The binder faced a chemically mixed site on a bacterial four helix bundle protein: a loop carrying a phenylalanine, beside helices where charged and polar side chains lie among greasy ones. An antibody Fv had to cover the nonpolar parts without leaving polar groups buried and unpaired.

Target sequence: MDFRDLDVWNLSMDLVEDVYKVTKALPKSEMFGLIDQMRRASISIPSNIAEGNGRQHSREYINFLYIALGSLLELITQTELARRLDYISSEQSLLITEKCTTINKMLRALIRAIKKDRVR

Starting Fv: VH: QVQLVQSGAEVKKPGSSVKVSCKASGGISSINSISWVRQAPGQGLEWMGGIIPLFDETNYAQKFQGRVTITADESSAYMELSSLRSEDTAVYYCATVDSRIASSAFFYWGQGTLVTVSS VL: DIQMTQSPSTLSASVGDRVTITCRASQNVYGYLAWYQQKPGKAPNLLIYKASTLHTGVPSRFSGSGSGTEFTLTISSLQPDDLATYYCQQILKNLTFGQGTKVEVK

Structure prediction before any mutation:
């Protein structure tokens, strides 16, 4: 199954685009701080979904999905921080965090499905 | 694993400029950003600035604004420091993040380049 | 800029001692803090990122804790190989380092 067919991967790619747009508004002093960390956290999500999908063993797949989940949770935290620092509006924060919430549910559901199919 | 290799030591006169290079083992496209950090003899670490090569975007520490220029090409990043003074005698390091980890910590460091500024 | 202040500047301890180094930020840096070890004549090595996450290959005797403005690096049982200068760094914005803590082994 090609990872490009996964809804969670496609939504994660949309999330990356949203994060790049939103982080353009952050001040230049954040270039190697919060901007960099948010963008790399966002990229890590679809990257790890794709990497895991390409692995031979389901245990490896699950491990990469947990890495993606960790990056997702980090991005949620960083987005709230950006909102608290008045770098982004509540609307911009909600755009990102609603998508993150959906992806979180999808990742956890995918992990559960893979665990159920483990017979070996 | 990223390997960063810097150019050799330099001796410079006050008022001149120095340009230090930092070559990345997989090319610059394999890394998100490169930062420059210096350390004067017996002193602490001091971030000077950095570049995101894909976007040719730079930011510099306020102390060095106007004297430092950071650039990159396909294989290497460069740090040029102008109007050198004796206080600029230091070891200059390039450093980068791990592209797979959502942290701005410096996972990989060059070996350092000693720049000596003397009359 | 966010200023980072380490204490102590120098400490001397015996092999096996528990060693604690403190780092204070002038502003809330939340958990965006890293710790580095630097041995004489060498580039720094990353020990800890995100305040408490141990970098791959770093001995488990190293640990980090704290959030906000106060952070601690702990060496649970000092070894001769831990002779080094230790630096904290805030990684929230315009990256700044503490002034360093030199650890000497008696």
């Amino acid at each position: 199954m090609d990872f490009r067919d996964l809804d969670v991967w496609n939504l994660s790619m949309d999330l990356v685009e949203d994060v790049y747009k939103v982080t353009k508004a952050l001040p230049k002093s954040e270039m190697f701080g919060l901007i960099d960390q948010m963008r790399r956290a966002s990229i890590s999500i679809p990257s790890n979904i794709a990497e895991g999908n390409g692995r031979q063993h389901s245990r490896e797949y699950i491990n990469f999905l947990y890495i993606a989940l960790g990056s997702l949770l980090e991005l949620i935290t960083q987005t709230e921080l950006a909102r608290r620092l008045d770098y982004i509006s509540s609307e911009q924060s909600l755009l990102i965090t609603e998508k993150c919430t959906t992806i979180n549910k999808m990742l956890r559901a995918l992990i559960r499905a893979i665990k159920k199919d483990r017979v070996r | 694993q990223v390997q960063l290799v810097q150019s050799g030591a330099e001796v410079k006169k006050p008022g001149s400029s120095v340009k230090v290079s930092c070559k990345a083992s997989g090319g610059i496209s394999s890394i998100n950003s490169i930062s420059w950090v210096r350390q004067a003899p017996g002193q602490g670490l001091e971030w000077m600035g950095g570049i995101i090569p894909l976007f040719d975007e730079t930011n510099y520490a306020q102390k060095f604004q106007g004297r430092v220029t950071i650039t990159a090409d396909e294989s290497s990043a460069y740090m040029e420091l102008s109007s050198l003074r004796s206080e600029d005698t230091a070891v200059y390091y390039c450093a980068t993040v791990d592209s797979r980890i959502a942290s701005s910590a410096f996972f990989y460091w060059g070996q350092g380049t000693l720049v000596t500024v003397s009359s | 800029d966010i200023q980072m202040t380490q204490s102590p500047s120098t400490l001397s301890a015996s092999v096996g001692d528990r060693v604690t180094i403190t780092c204070r930020a002038s502003q809330n840096v939340y958990g965006y803090l890293a710790w580095y070890q630097q041995k004489p004549g060498k580039a720094p090595n990353l020990l800890i990122y995100k305040a408490s996450t141990l970098h791959t290959g770093v001995p488990s005797r190293f640990s980090g804790s704290g959030s906000g403005t106060e952070f601690t690096l702990t060496i649970s049982s000092l070894q001769p190989d831990d002779l080094a200068t230790y630096y904290c760094q805030q990684i929230l914005k315009n990256l700044t380092f503490g002034q360093g803590t030199k650890v000497e082994v008696k």

Structures and outcomes alike came from a model's prediction of the interface, and nothing was measured at the bench. HC and LC mark the binder's heavy and light chains, each numbered sequentially.

## Variant 1

HC F55Y with LC I91V ranked about level with the starting design. In CDR-H2, the tyrosine exchanged a faint contact with target R39 for an equally faint one with target Y20. LC 91, in CDR-L3, bonded to target Q37 through its backbone, which valine could do as well as isoleucine. HC N32 gained a hydrogen bond to target D36, without evident benefit. Neither substitution was kept.

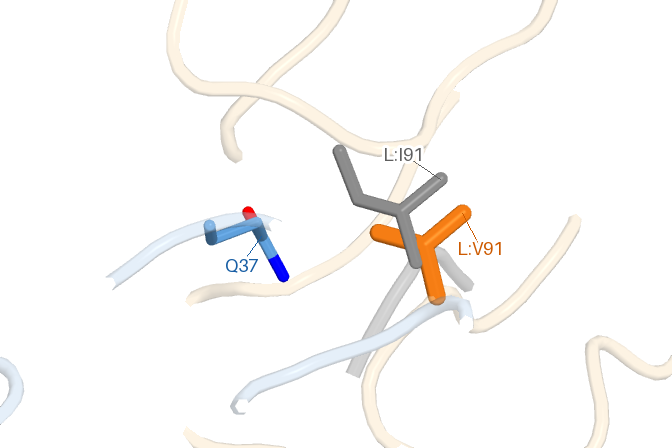
LC I91V beside target Q37, with the old side chain gray, the new one orange and target residues blue. The close-ups each come from a single predicted structure, whose polar contacts are dashed; the text goes by what most predictions agree on, which may be fewer bonds.

## Variant 2

Predicted affinity was essentially unchanged by HC S35V and LC I91L. Valine, in CDR-H1, met target F32 more fully than serine had, but HC S104 lost its hydrogen bond to that residue's backbone, perhaps cancelling the gain. Leucine preserved the backbone bond to target Q37. The starting design stayed.

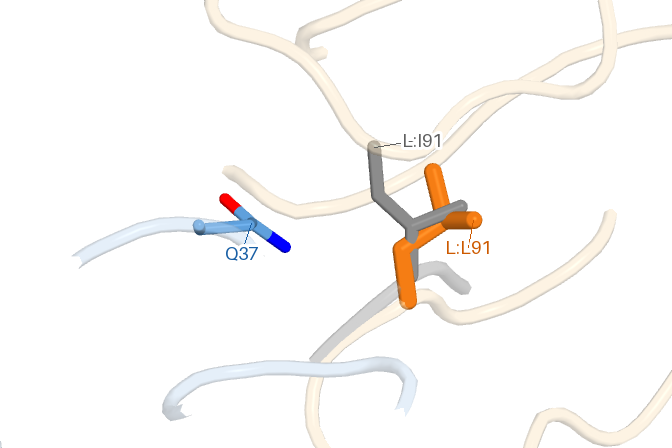
LC I91L with target Q37.

## Variant 3

HC T58Q, LC Y32F and LC L92I together ranked far worse and were dropped. Previously, the backbones of HC T58 and LC L92 had bonded to target K28 and L34 respectively, while LC Y32 lay against target Q37 and L81. The model could not place this variant reliably, so the cause remained unknown.

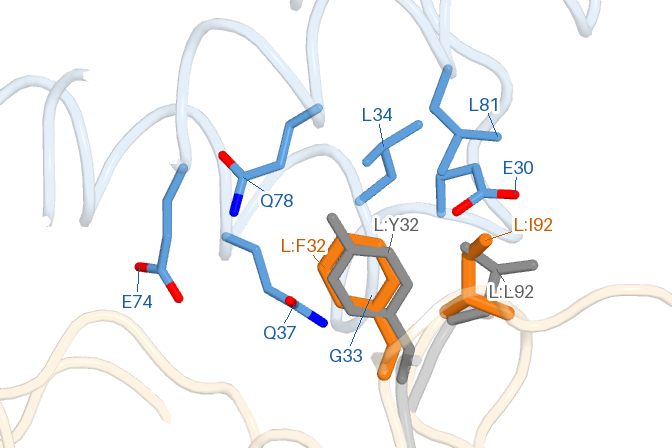
LC Y32F and L92I near target L34, Q37 and L81.

## Variant 4

The CDR-H2 pair HC G50Q and I51V was predicted to bind far worse. Both original residues had grazed target F32. Glutamine needs much more room than glycine and may have crowded that ring, but no trustworthy pose emerged to check this. The pair was discarded.

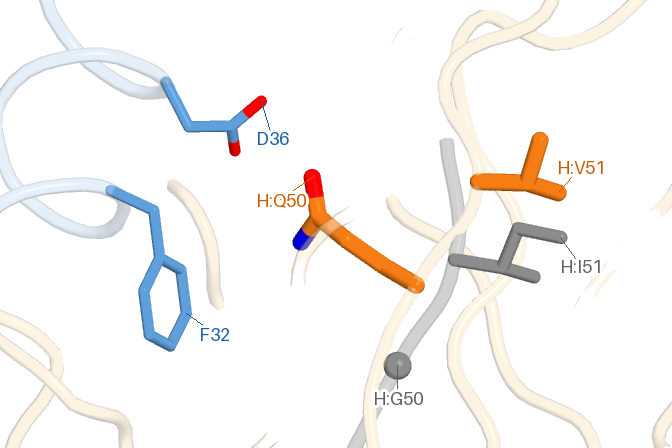
HC G50Q and I51V near target F32 and D36.

## Variant 5

With HC S35M and V97A, the ranking hardly moved. Methionine reached target F32, whereas the smaller alanine in CDR-H3 largely withdrew from target R40. The backbone bonds from HC I101 and S103 to that arginine also disappeared. Gain and loss may have balanced, and the starting design remained.

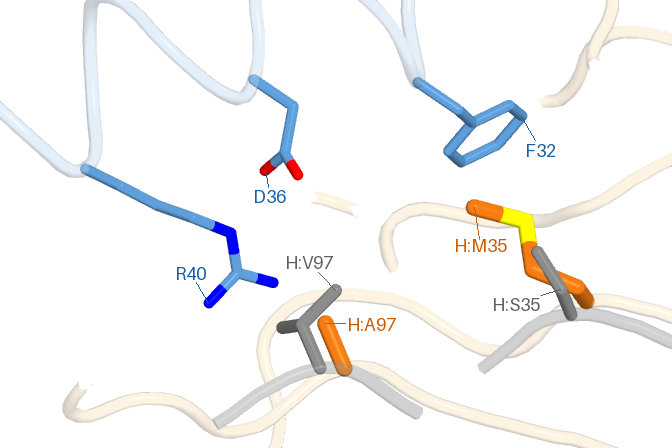
HC V97A and S35M with target F32, D36 and R40.

## Variant 6

HC S33T plus LC L92I was expected to reduce affinity and was not retained. The serine had rested against target F32, and the leucine had shared a backbone bond with target L34. Both replacements branch close to the main chain, which can disturb a loop, though the pose was too uncertain to tell. L92I had now appeared in two weaker-ranked variants, never alone.

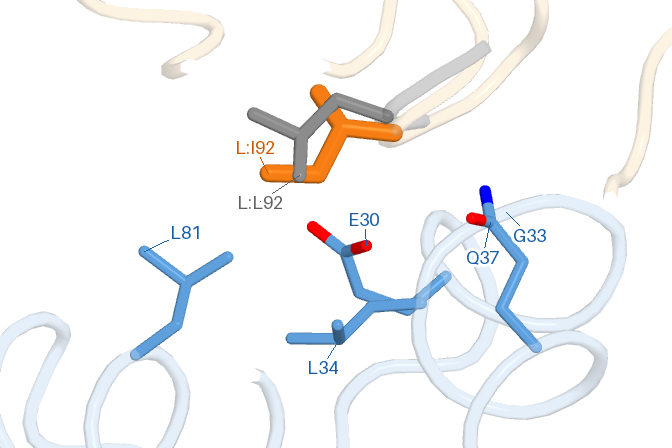
LC L92I near target E30, G33 and L34.

## Variant 7

Predicted affinity decreased with HC V97L, HC S103P and LC K93R, so all were left behind. HC V97 and S103 had engaged target R40, and LC K93 had touched target E30. Proline restricts the backbone and removes its amide hydrogen, possibly unsettling CDR-H3, but without a dependable pose no single substitution could be blamed.

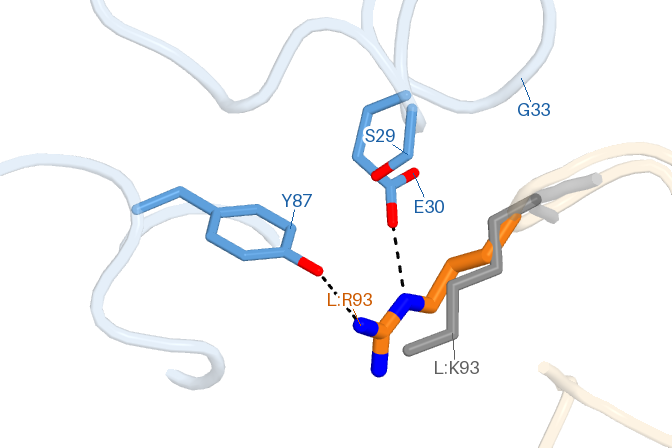
LC K93R near target S29, E30 and Y87.

## Variant 8

LC L92F and N94D ranked better, giving a new best design so far. Phenylalanine kept the backbone bond to target L34 and added contact with target E30 and L85. Aspartate engaged target S29 just as asparagine had. The broader nonpolar surface of the ring was the likelier source of improvement, although the two substitutions were not separated.

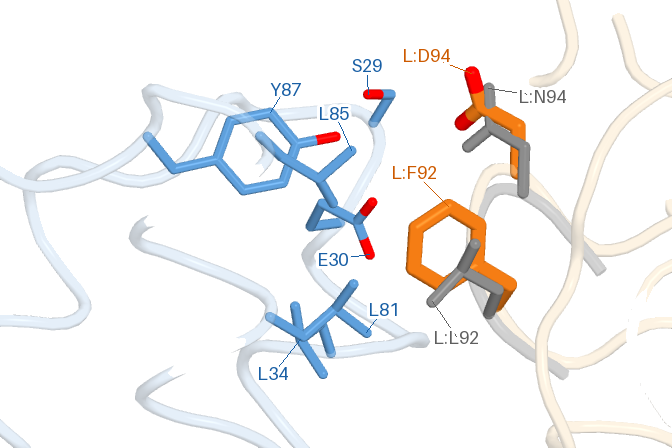
LC L92F and N94D with target S29, E30, L34 and L85.

## Variant 9

Combining HC S33W, I51M and V97H was expected to reduce affinity sharply. HC S33 and, marginally, I51 had touched target F32, while HC V97 lay against target R40. Tryptophan and histidine may have been too bulky there, but the model settled on no convincing arrangement. Variant 8 stood.

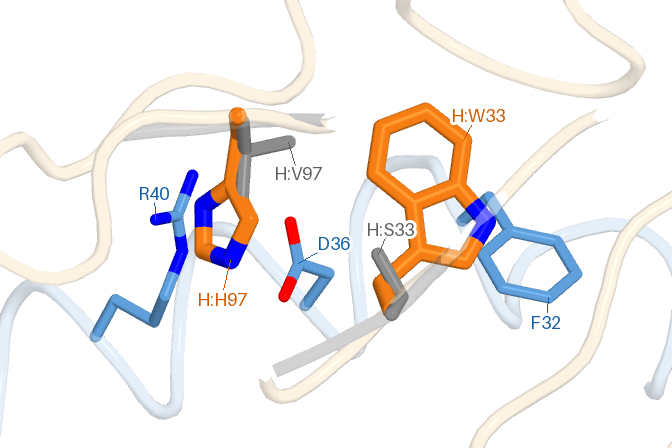
HC S33W and V97H laid onto the earlier design's pose, with target F32, D36 and R40.

## Variant 10

HC E57Y, HC I101E and LC Y30W ranked far below the best design so far and were set aside. The original residues had contacted target M31, R40 and L81, respectively. Glutamate near an arginine looks attractive, but HC I101 had bonded through its backbone, so its side chain need not have faced the charge. The uncertain pose explained nothing further.

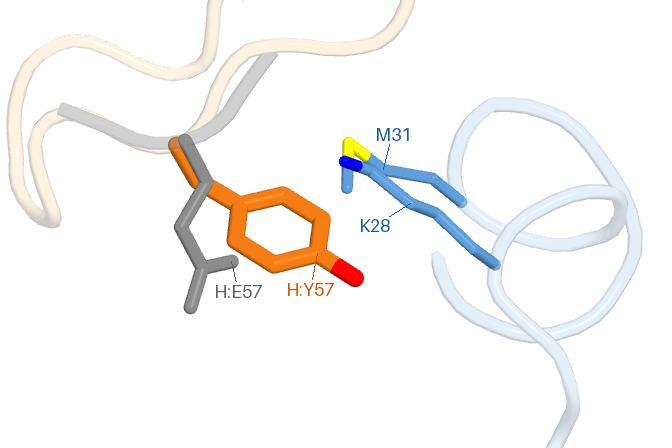
HC E57Y laid onto the earlier design's pose, with target K28 and M31.

## Variant 11

Predicted affinity increased with HC S33P and LC I91R, and both were carried forward. Proline kept the contact with target F32 and extended it to D36; its compact ring may also have stiffened CDR-H1. Arginine only skimmed target F32 and G33, and the bond to Q37 was no longer seen. CDR-H3 also lost some contact with target R40 and F32, so the contacts alone did not account for the gain.

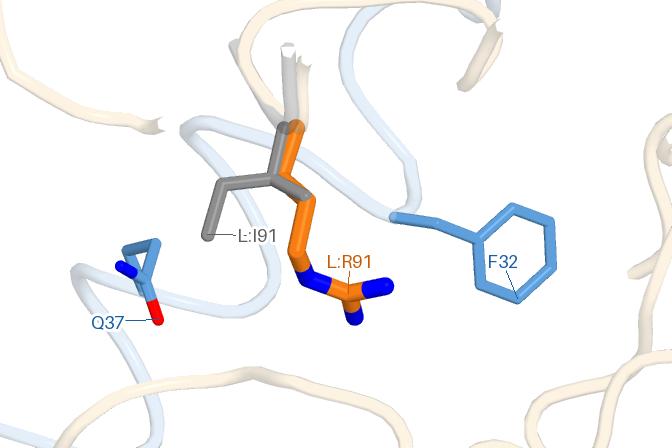
LC I91R with target F32 and Q37.

## Variant 12

HC N59F and LC Y30F were predicted to bind far worse than variant 11, which was retained. In CDR-H2, asparagine had hydrogen-bonded to the backbone of target K28 and touched M31. Phenylalanine lay against target K28, S29 and F32 but could not supply that bond. LC F30 still met target L81. Although CDR-L3 contacts also shifted, the missing polar anchor seemed the likelier cause.

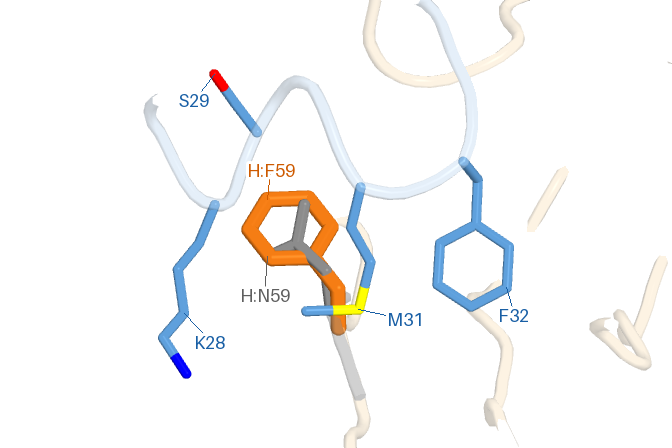
HC N59F with target K28, S29, M31 and F32.

## Variant 13

HC V97T, LC S52T and LC F92L brought a large decrease in predicted affinity and were rejected. HC T97 stayed against target R40 and added a hydrogen bond, while LC 52 remained without lasting target contact. Leucine at LC 92 made the backbone bond to target L34 but gave up the ring's contacts with E30 and L85, supporting the inference that the ring mattered.

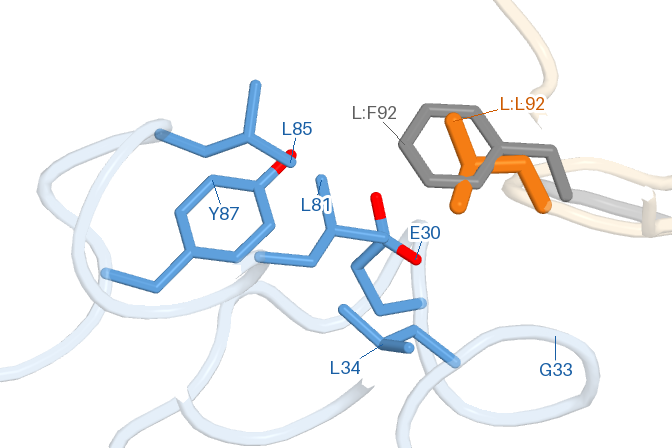
LC F92L with target E30, L34 and L85.

## Variant 14

The set HC N59Y, HC A102Q and LC R91I ranked far worse and went no further. Tyrosine touched target K28 and F32 but lacked the bond to the K28 backbone, and HC I52 and E57 lost hold of target M31. Glutamine traded a backbone bond to target R40 for contact with A41 and a bond to S71. Isoleucine restored the bond to target Q37. These additions apparently could not offset the disruption around CDR-H2.

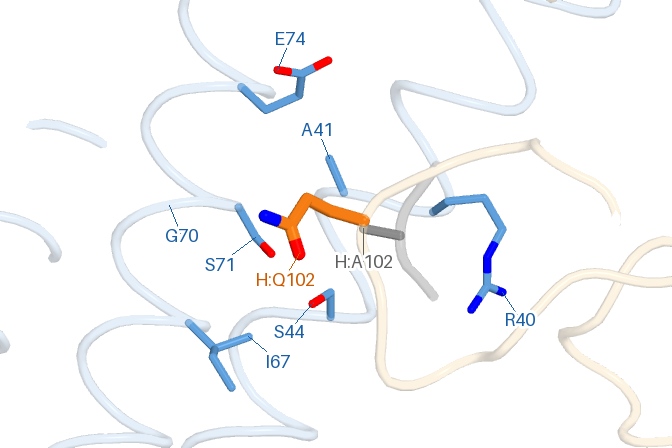
HC A102Q with target R40, A41 and S71.

## Variant 15

HC N59G, LC Y32E and LC D94Y were expected to reduce affinity greatly, leaving variant 11 in place. Glycine removed the amide that had bonded to target K28, glutamate replaced the ring against target Q37, and tyrosine added bulk beside target S29. The resulting complex was too uncertain to apportion the damage.

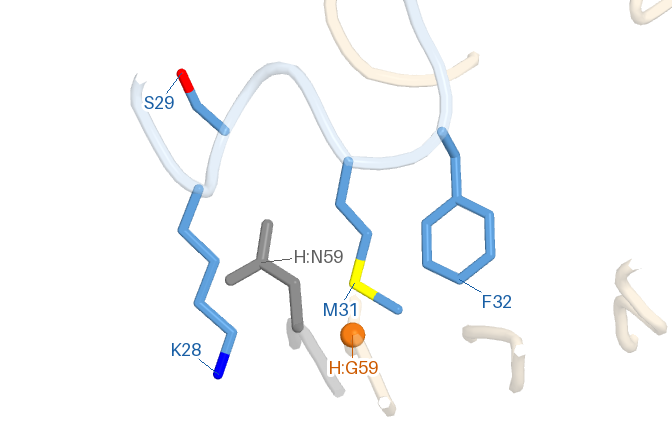
HC N59G near target K28, S29, M31 and F32.

## Variant 16

HC I28F, A102P and S103G were predicted to bind better and became the best design so far. Proline kept the backbone bond to target R40 and also leaned against that residue, though HC I101 lost its bond there. Glycine, like the serine before it, made little contact; the proline–glycine pair may have favored a suitable CDR-H3 turn. HC 28 made no steady contact before or after, but nearby HC I31 now reached target I43. Individual contributions were not resolved.

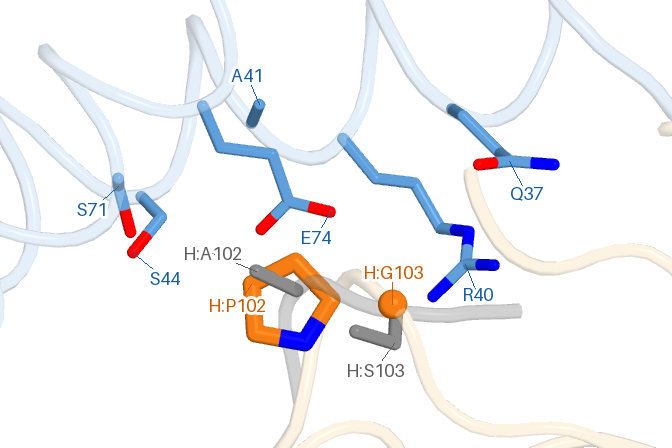
HC A102P and S103G with target Q37, R40, A41 and E74.

## Variant 17

Predicted affinity decreased steeply with HC L54A and LC Y32A, and neither was kept. The alanines lost the contact with target Y20 and most of that with Q37, respectively. Contacts with target I43, F32 and L34 slipped elsewhere, despite CDR-H3 gains at R40 and A41. The larger side chains had probably helped seat both chains.

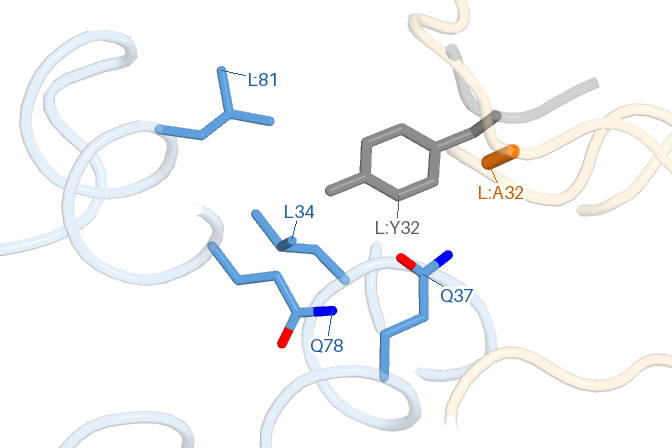
LC Y32A with target L34, Q37, Q78 and L81.

## Final design

Variant 16 was the overall best, ranking far better than the start, with a confidently predicted interface. It carried HC I28F, S33P, A102P and S103G, and LC I91R, L92F and N94D.

Final sequence: VH: QVQLVQSGAEVKKPGSSVKVSCKASGGFSSINPISWVRQAPGQGLEWMGGIIPLFDETNYAQKFQGRVTITADESSAYMELSSLRSEDTAVYYCATVDSRIPGSAFFYWGQGTLVTVSS VL: DIQMTQSPSTLSASVGDRVTITCRASQNVYGYLAWYQQKPGKAPNLLIYKASTLHTGVPSRFSGSGSGTEFTLTISSLQPDDLATYYCQQRFKDLTFGQGTKVEVK

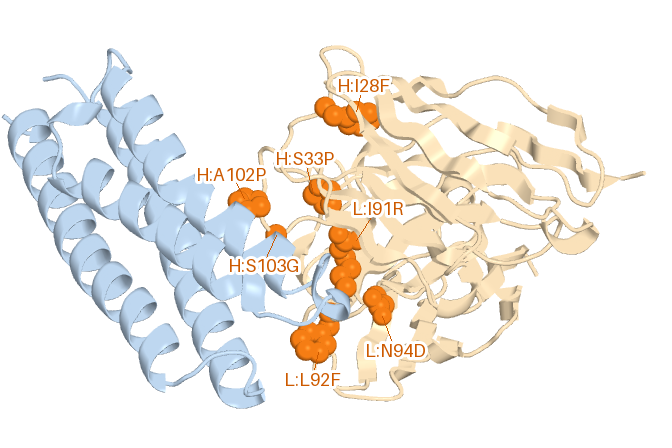
The whole final complex, with the target pale blue, the binder pale orange and side chains differing from the start as orange spheres.

## Target preferences

The predictions favored a nonpolar enclosure for target F32, formed by HC P33, W47 and I52 and LC L95. They favored asparagine at HC 59 to bond with the target K28 backbone, and an aromatic ring at LC 92 against target E30, L34 and L85. Compact HC V97 and P102 suited target R40, while HC L54 and F55 covered target Y20, and LC Y30 and Y32 covered target L81 and Q37. Backbone bonds from LC R91 and D94, and salt bridges from HC E57 to target R39 and LC K50 to target E74, completed the modelled fit.

The predictions argued against replacing HC N59 or LC Y32, shrinking LC F92, or forcing large side chains into HC 33, 50 or 97. Because substitutions always came in groups, these remained inferences, strongest at HC 59 and LC 32, where every replacement appeared in a far worse-ranked variant.